The target was an Archease domain-containing protein from Ignavibacteria.

Target sequence: MSWEYNFLDHTADIAVDIKADTLDELFMASAYSWRDYISDDDNSFSSEKHLLDLSENNLEVLLVSFLSELNFLYQSESWMMDKVNSLIITEKNDSWNLNAEILGQSFNRKEMNLKTEIKAITYHQMEIKEQQGRFSTRIVFDI

Starting minibinder: MRFFSSSSKDLRRIAFRLIQQFHSYRKYIKENGGNSEEFERFAEELEILVEYTNDDRIRYIFDRFR

Modelled complex:
Amino acid sequence: MSWEYNFLDHTADIAVDIKADTLDELFMASAYSWRDYISDDDNSFSSEKHLLDLSENNLEVLLVSFLSELNFLYQSESWMMDKVNSLIITEKNDSWNLNAEILGQSFNRKEMNLKTEIKAITYHQMEIKEQQGRFSTRIVFDI
Amino acid sequence: MRFFSSSSKDLRRIAFRLIQQFHSYRKYIKENGGNSEEFERFAEELEILVEYTNDDRIRYIFDRFR
Repeated sequence: MSWEYNFLDHTADIAVDIKADTLDELFMASAYSWRDYISDDDNSFSSEKHLLDLSENNLEVLLVSFLSELNFLYQSESWMMDKVNSLIITEKNDSWNLNAEILGQSFNRKEMNLKTEIKAITYHQMEIKEQQGRFSTRIVFDI
Repeated sequence: MRFFSSSSKDLRRIAFRLIQQFHSYRKYIKENGGNSEEFERFAEELEILVEYTNDDRIRYIFDRFR
């Protein structure tokens, strides 16, 4: 299992390059890059579960949908993911499905040490590519 | 995202997703020009949905992101 993400300098937005050995790991690394950006807090004891079951017509839309769900839970529901416990990407006919169990916990916004907020997950420069047995993409977060 | 659920959480999710799209669309128009009438109509429809959620956090997010 091998994946990585690297934040890039960007004048107006935050860009991150994701690389991984599998699609599952690409999505996991993408979630962790989002988590790393929104907060420095280490909540290693988080135990609240959310189960996700998402379907989209292509992988890029699925990735945006996944990250947008994390951002929704964070922004609207005051629940922050800390760990992807399991995540599986499957292709069925002309659609892609994500099943994931994520762990986190509810928080009080006044008590959390939060960096900044992501206002949107964008398709800008996003292209999930497979080269030499590895997957990669860029993600641009609007801040 | 699916709209089969009638829960208030599903409504908030839909509103939140549209608020994100609204923010991105405004940024696109600022950078590239665009149809201001279409943008204003989107803003009006989104505000109606935000009010329909009857949720202070969603209203706060909309006000901050627009």

All structures and binding outcomes described here were computed, and none was measured.

The first trial made S24L in the binder's first helix, where Ser24 hydrogen-bonded to target Asp142. The variant came out ahead in the prediction and became the working design. Leu24 lay against target Ala120, Thr122 and Asp142, while binder His23 and Lys9 gained hydrogen bonds to target Asp142 and His50, respectively. Leucine probably covered this patch better than the small serine.

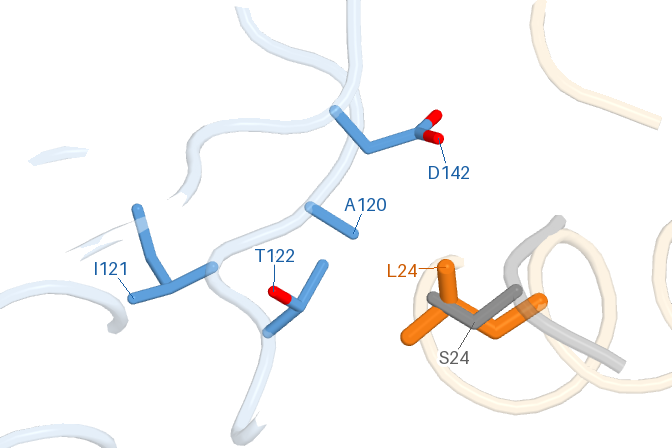
S24L beside target Ala120, Thr122 and Asp142, with the old side chain gray, the new one orange and target residues blue. Here and below, any dashes link polar atoms that lie close in one sampled model; the discussion ignores those that don't recur across predictions.

Trial 2, R17Y, replaced a first-helix arginine that formed a salt bridge with target Glu69 and a hydrogen bond to the backbone of target Ser65. It was predicted to bind far worse and was dropped. Tyr17 touched target Ser68 and hydrogen-bonded to Glu69, but a neutral ring apparently could not replace arginine's charge and reach.

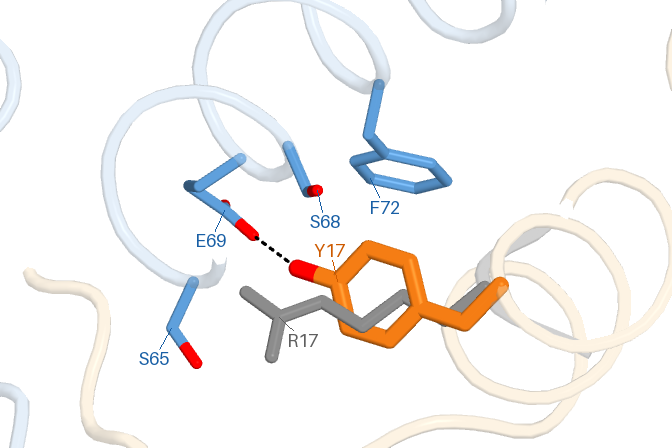
R17Y with target Ser65, Ser68, Glu69 and Phe72.

In trial 3, I61F changed a third-helix residue resting on target Gln75 and Ser76. The prediction put it behind the working design. Phe61 only grazed target Gln75, Ile118 and Lys119; binder Leu24 also lost contact with target Asp142, and binder Arg57 lost a hydrogen bond to Gln75. The ring may have been too bulky to settle there.

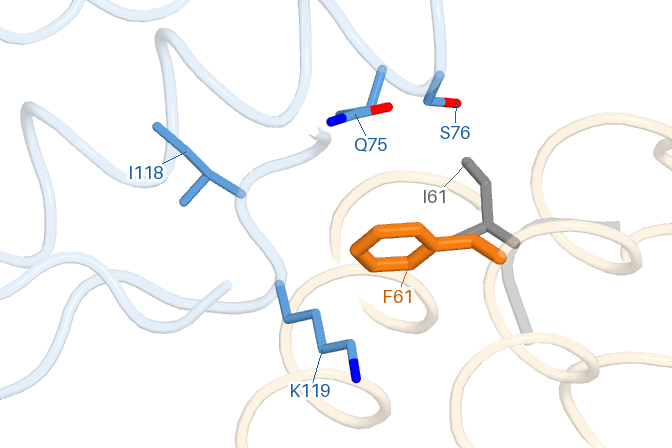
I61F with target Gln75, Ser76, Ile118 and Lys119.

Trial 4 combined S6L+K9I+Q20E. Ser6, in a loop, had no lasting target contact; Lys9 hydrogen-bonded to target His50 and lay against Phe72 and Glu77; Gln20 touched target Ala120. Predicted binding improved, and all three mutations entered the working design. Leu6 made no stable contact, Ile9 kept Phe72 and Glu77, and Glu20 retained Ala120 while adding a hydrogen bond to target Ser68. That bond or the nonpolar isoleucine beside Phe72 could have helped, but neither was tested alone.

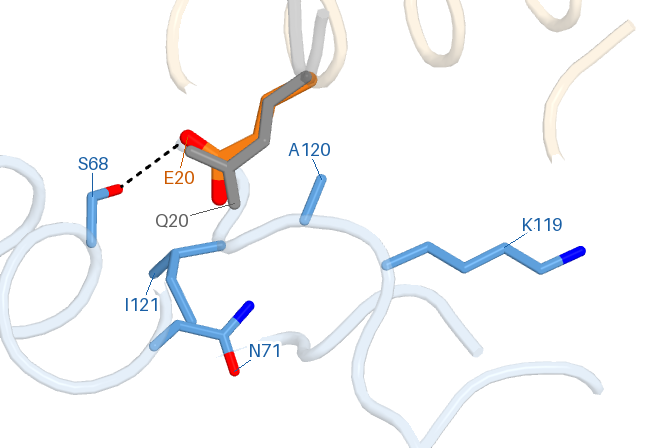
Q20E with target Ser68, Asn71, Lys119, Ala120 and Ile121.

Trial 5 introduced R13E in the first helix, where Arg13 lay against target Phe72 and formed a salt bridge with Glu69. The variant fell far behind in the prediction. It could not be placed reliably on the target, plausibly because the ion pair was gone and two negative charges would have faced each other.

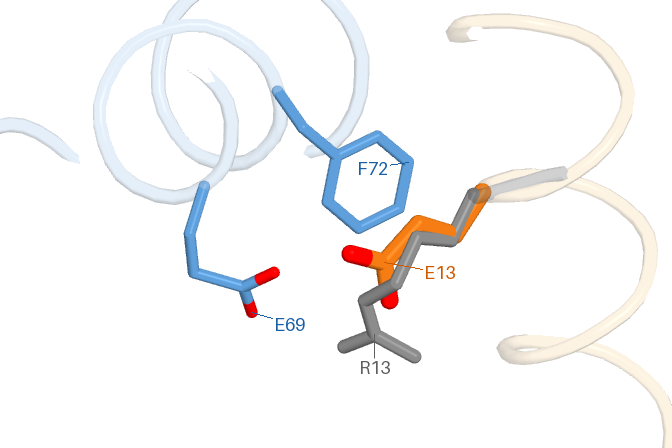
R13E with target Glu69 and Phe72.

Trial 6 tested E20Q+L24F+R64I. Glu20 contacted target Ser68 and Ala120, Leu24 covered target Ala120, Thr122 and Asp142, and third-helix Arg64 formed a salt bridge with target Glu117. Much worse binding was predicted, and the set was discarded. Gln20 kept only Ala120, Phe24 had no persistent contact, and Ile64 merely brushed Glu117 and target Lys119. With all three sites weakened, no single mutation could be blamed.

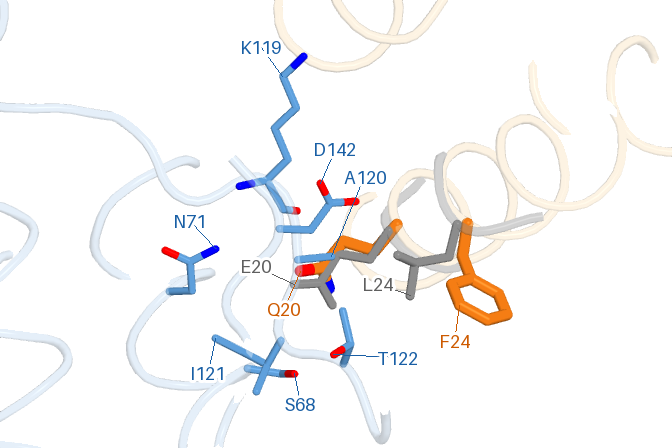
E20Q+L24F with target Ser68, Asn71, Ala120, Thr122 and Asp142.

Trial 7, R13Q, put a neutral residue in place of the arginine contacting target Glu69 and Phe72. This variant was predicted to bind far worse, and its position on the target was uncertain. Since glutamine added no negative charge, repulsion alone was unlikely to explain the result with R13E. Both variants pointed to a need for arginine's positive charge, its long surface against Phe72, or both.

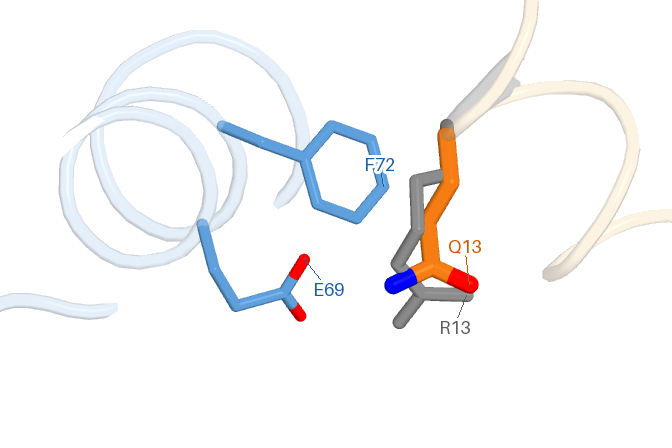
R13Q, overlaid on the earlier design's pose, with target Glu69 and Phe72.

In trial 8, E20P+Y60G+F65Y altered Glu20, the partner of target Ser68 and Ala120, and two third-helix residues: Tyr60, which grazed target Glu117, and Phe65, which rested on target Lys119. It came out far behind in the prediction, with no dependable binding arrangement. Proline and glycine both tend to destabilize helices, so damage to the binder's fold was a possible cause.

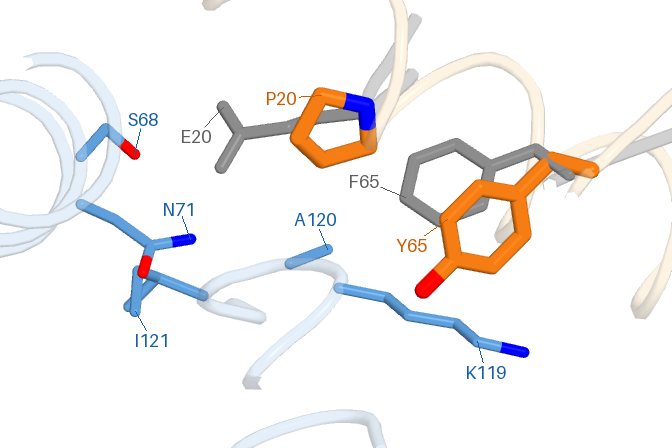
E20P+F65Y, overlaid on the earlier design's pose, with target Ser68, Asn71, Lys119 and Ala120.

Trial 9 made S5G at a loop position without a regular target partner. Predicted binding was essentially unchanged, and Ser5 was kept. Gly5 also stayed clear of the target, consistent with a position outside the interface.

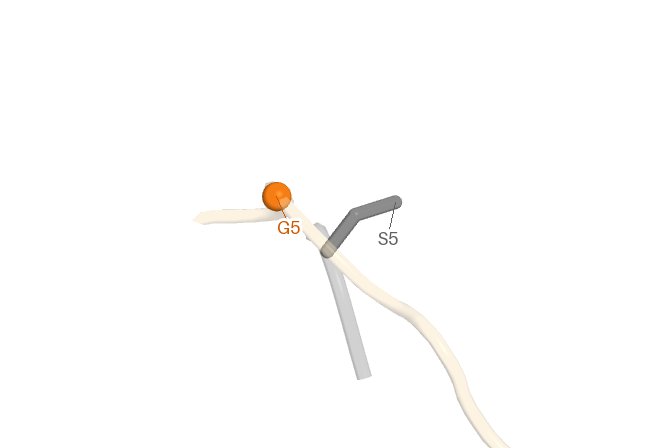
S5G, with no target residue near enough to be drawn.

Trial 10, F65E, exchanged the binder ring lying on target Lys119 for an acidic side chain. It came out about level in the prediction and was not adopted. Glu65 touched Lys119 without forming a salt bridge, and binder Arg64 gained a hydrogen bond to target Gln75 as binder Arg57 lost one. The aromatic ring thus seemed dispensable.

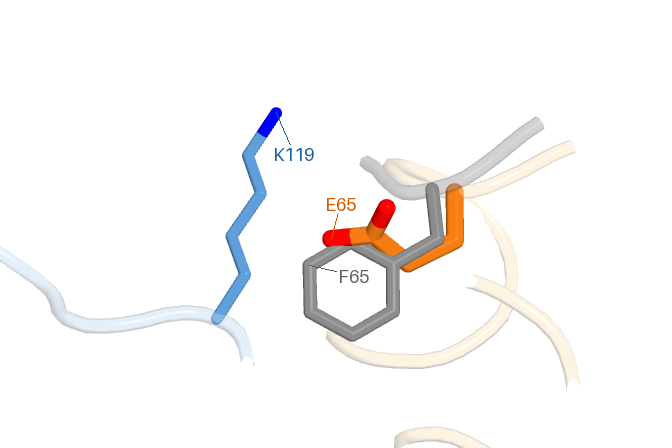
F65E with target Lys119.

Trial 11 applied R2N+D10E+I61L. Neither Arg2 in the loop nor Asp10 in the first helix engaged the target consistently, whereas Ile61 touched target Gln75 and Ser76. The prediction showed little difference, so the working design stood. Asn2 and Glu10 likewise found no partners, and Leu61 kept only Gln75. An aliphatic residue of similar size appeared acceptable where phenylalanine had not been.

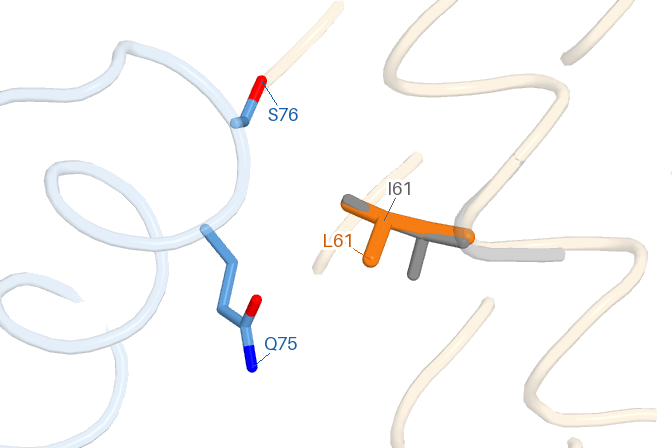
I61L with target Gln75 and Ser76.

Trial 12 examined H23E+I61L+R64Y. His23 lay against target Lys119 and hydrogen-bonded to Asp142, Ile61 touched target Gln75 and Ser76, and Arg64 paired with target Glu117. The combination was predicted to bind much worse and gave no trustworthy complex. I61L had been tolerated in trial 11, which cast suspicion on the other two mutations. Glu23 in particular would have put a negative charge beside Asp142.

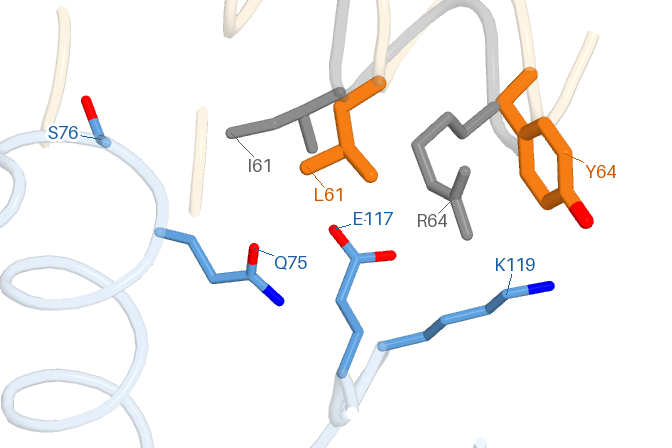
I61L+R64Y, overlaid on the earlier design's pose, with target Gln75, Ser76, Glu117 and Lys119.

Trial 13 made F16L+E20K+K27Y along the first helix. Phe16 sat against target Asn71, Phe72 and Gln75, Glu20 contacted target Ser68 and Ala120, and Lys27 formed salt bridges with target Asp13 and Asp142. The prediction placed the variant far behind, and its binding geometry was unresolved. Losing the ring, reversing the charge at position 20 or removing the lysine's ion pairs could each have contributed.

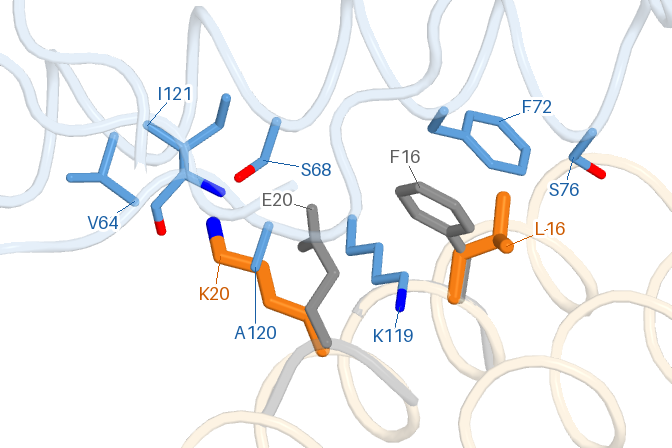
F16L+E20K, overlaid on the earlier design's pose, with target Ser68, Phe72, Lys119 and Ala120.

Trial 14 made the conservative set F16W+R17K+I61V. Phe16 contacted target Asn71, Phe72 and Gln75; Arg17 touched target Ser68 and paired with Glu69; Ile61 met target Gln75 and Ser76. Predicted binding was far worse. Trp16 kept the same partners, but Lys17 scarcely reached target Ser65 and Glu69, and Val61 only skimmed Gln75. The shorter side chains may have loosened the fit despite their similar chemistry.

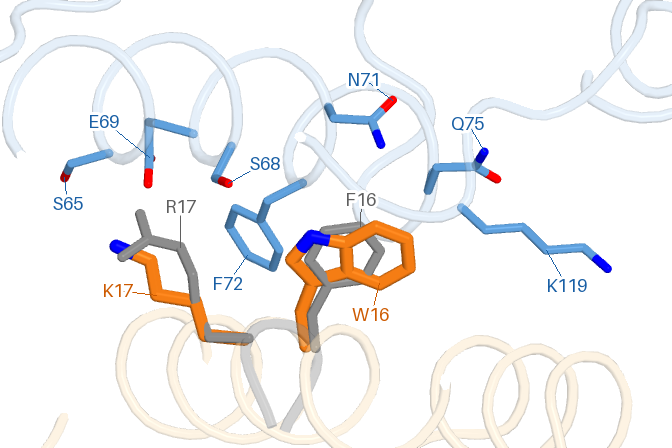
F16W+R17K with target Ser65, Glu69, Asn71, Phe72 and Gln75.

In trial 15, R17L+I48D+F65V replaced Arg17, next to target Ser68 and Glu69; Ile48, a second-helix residue with no sustained target contact; and Phe65, on target Lys119. It came out far behind in the prediction and could not be positioned with confidence. Losing Arg17 was a likely contributor, given trial 2, although aspartate at position 48 might also have unsettled the fold.

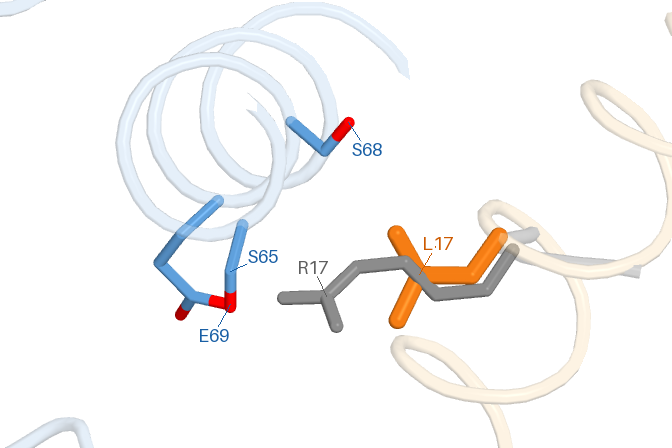
R17L, overlaid on the earlier design's pose, with target Ser65, Ser68 and Glu69.

Trial 16 tested E20R+L24I+R64M, changing the residues that contacted target Ser68 and Ala120 (Glu20), Ala120, Thr122 and Asp142 (Leu24), and Glu117 (Arg64). The variant was predicted to bind far worse. Arg20 kept Ala120 and hydrogen-bonded to the backbone of target Ile121 instead of Ser68, Ile24 retained only Ala120, and Met64 lightly touched target Gln75 and Glu117. Binder Arg17 also lost Ser68 and binder Arg57 lost a hydrogen bond to Gln75, suggesting a broadly poorer fit.

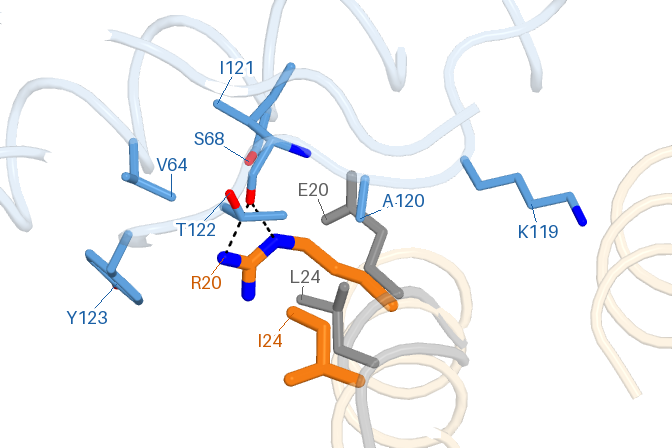
E20R+L24I with target Ser68, Ala120, Ile121 and Thr122.

Trial 17, R64D, reversed the charge of the binder residue paired with target Glu117. It was predicted to bind about as well as the working design and was not retained. Asp64 sat near the like-charged Glu117 at no evident cost. The salt bridge therefore seemed to contribute little, and its loss probably did not account for trials 6, 12 and 16.

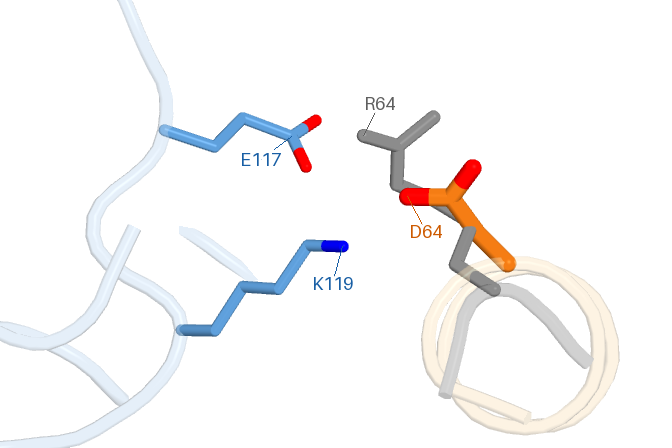
R64D with target Glu117 and Lys119.

Trial 18 made F65V alone, at the binder position resting on target Lys119. It came out ahead in the prediction and became the working design. Val65 still touched Lys119, binder Arg64 gained a hydrogen bond to target Gln75, and binder Arg57 lost one along with its contact with target Ser76. F65E had caused a similar exchange without benefit, so the contacts did not explain the gain. The result did suggest that the other mutations had been responsible in trial 15.

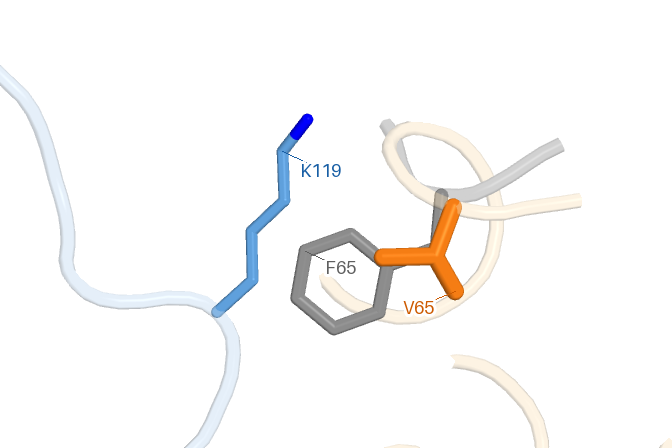
F65V with target Lys119.

The best design carried S6L+K9I+Q20E+S24L+F65V. It was predicted to bind far better than the starting minibinder, and its interface was modelled with confidence.

Final sequence: MRFFSLSSIDLRRIAFRLIEQFHLYRKYIKENGGNSEEFERFAEELEILVEYTNDDRIRYIFDRVR

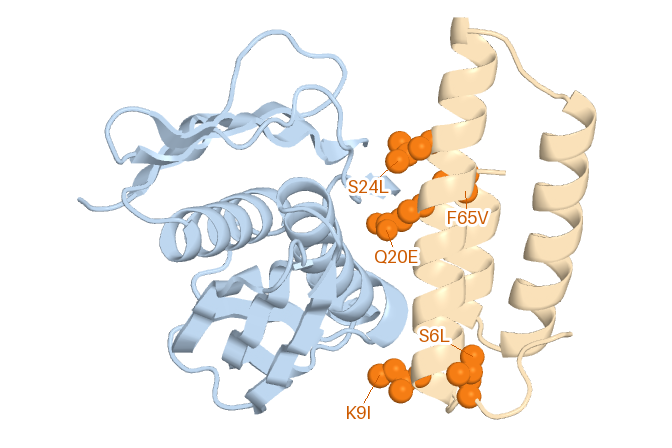
The whole final complex, with the target pale blue, the binder pale orange and side chains that differ from the start as orange spheres.

Overall, the predictions favored an interface carried by the binder's first helix. Single mutations supported arginines at positions 13 and 17 near target Glu69, although the final model showed a salt bridge only for Arg13. They also supported leucine at 24 over target Ala120 and Thr122. Ile9 and Phe16 against target Phe72, Glu20 bonded to target Ser68, and His23 and Lys27 facing target Asp142 belonged to the favored design, but were varied only in combinations. Binder Arg12, paired with target Glu77, and Arg57, beside target Gln75, were never varied.

On the third helix, the predictions favored a medium-sized aliphatic residue at 61 against target Gln75 and valine at 65 against target Lys119, while tolerating a charge reversal at 64. They argued against replacing Arg13 or Arg17, against phenylalanine at 61 and, less directly, against an acid at 23, a ring at 24, a positive charge at 20 and helix-breaking residues within the helices.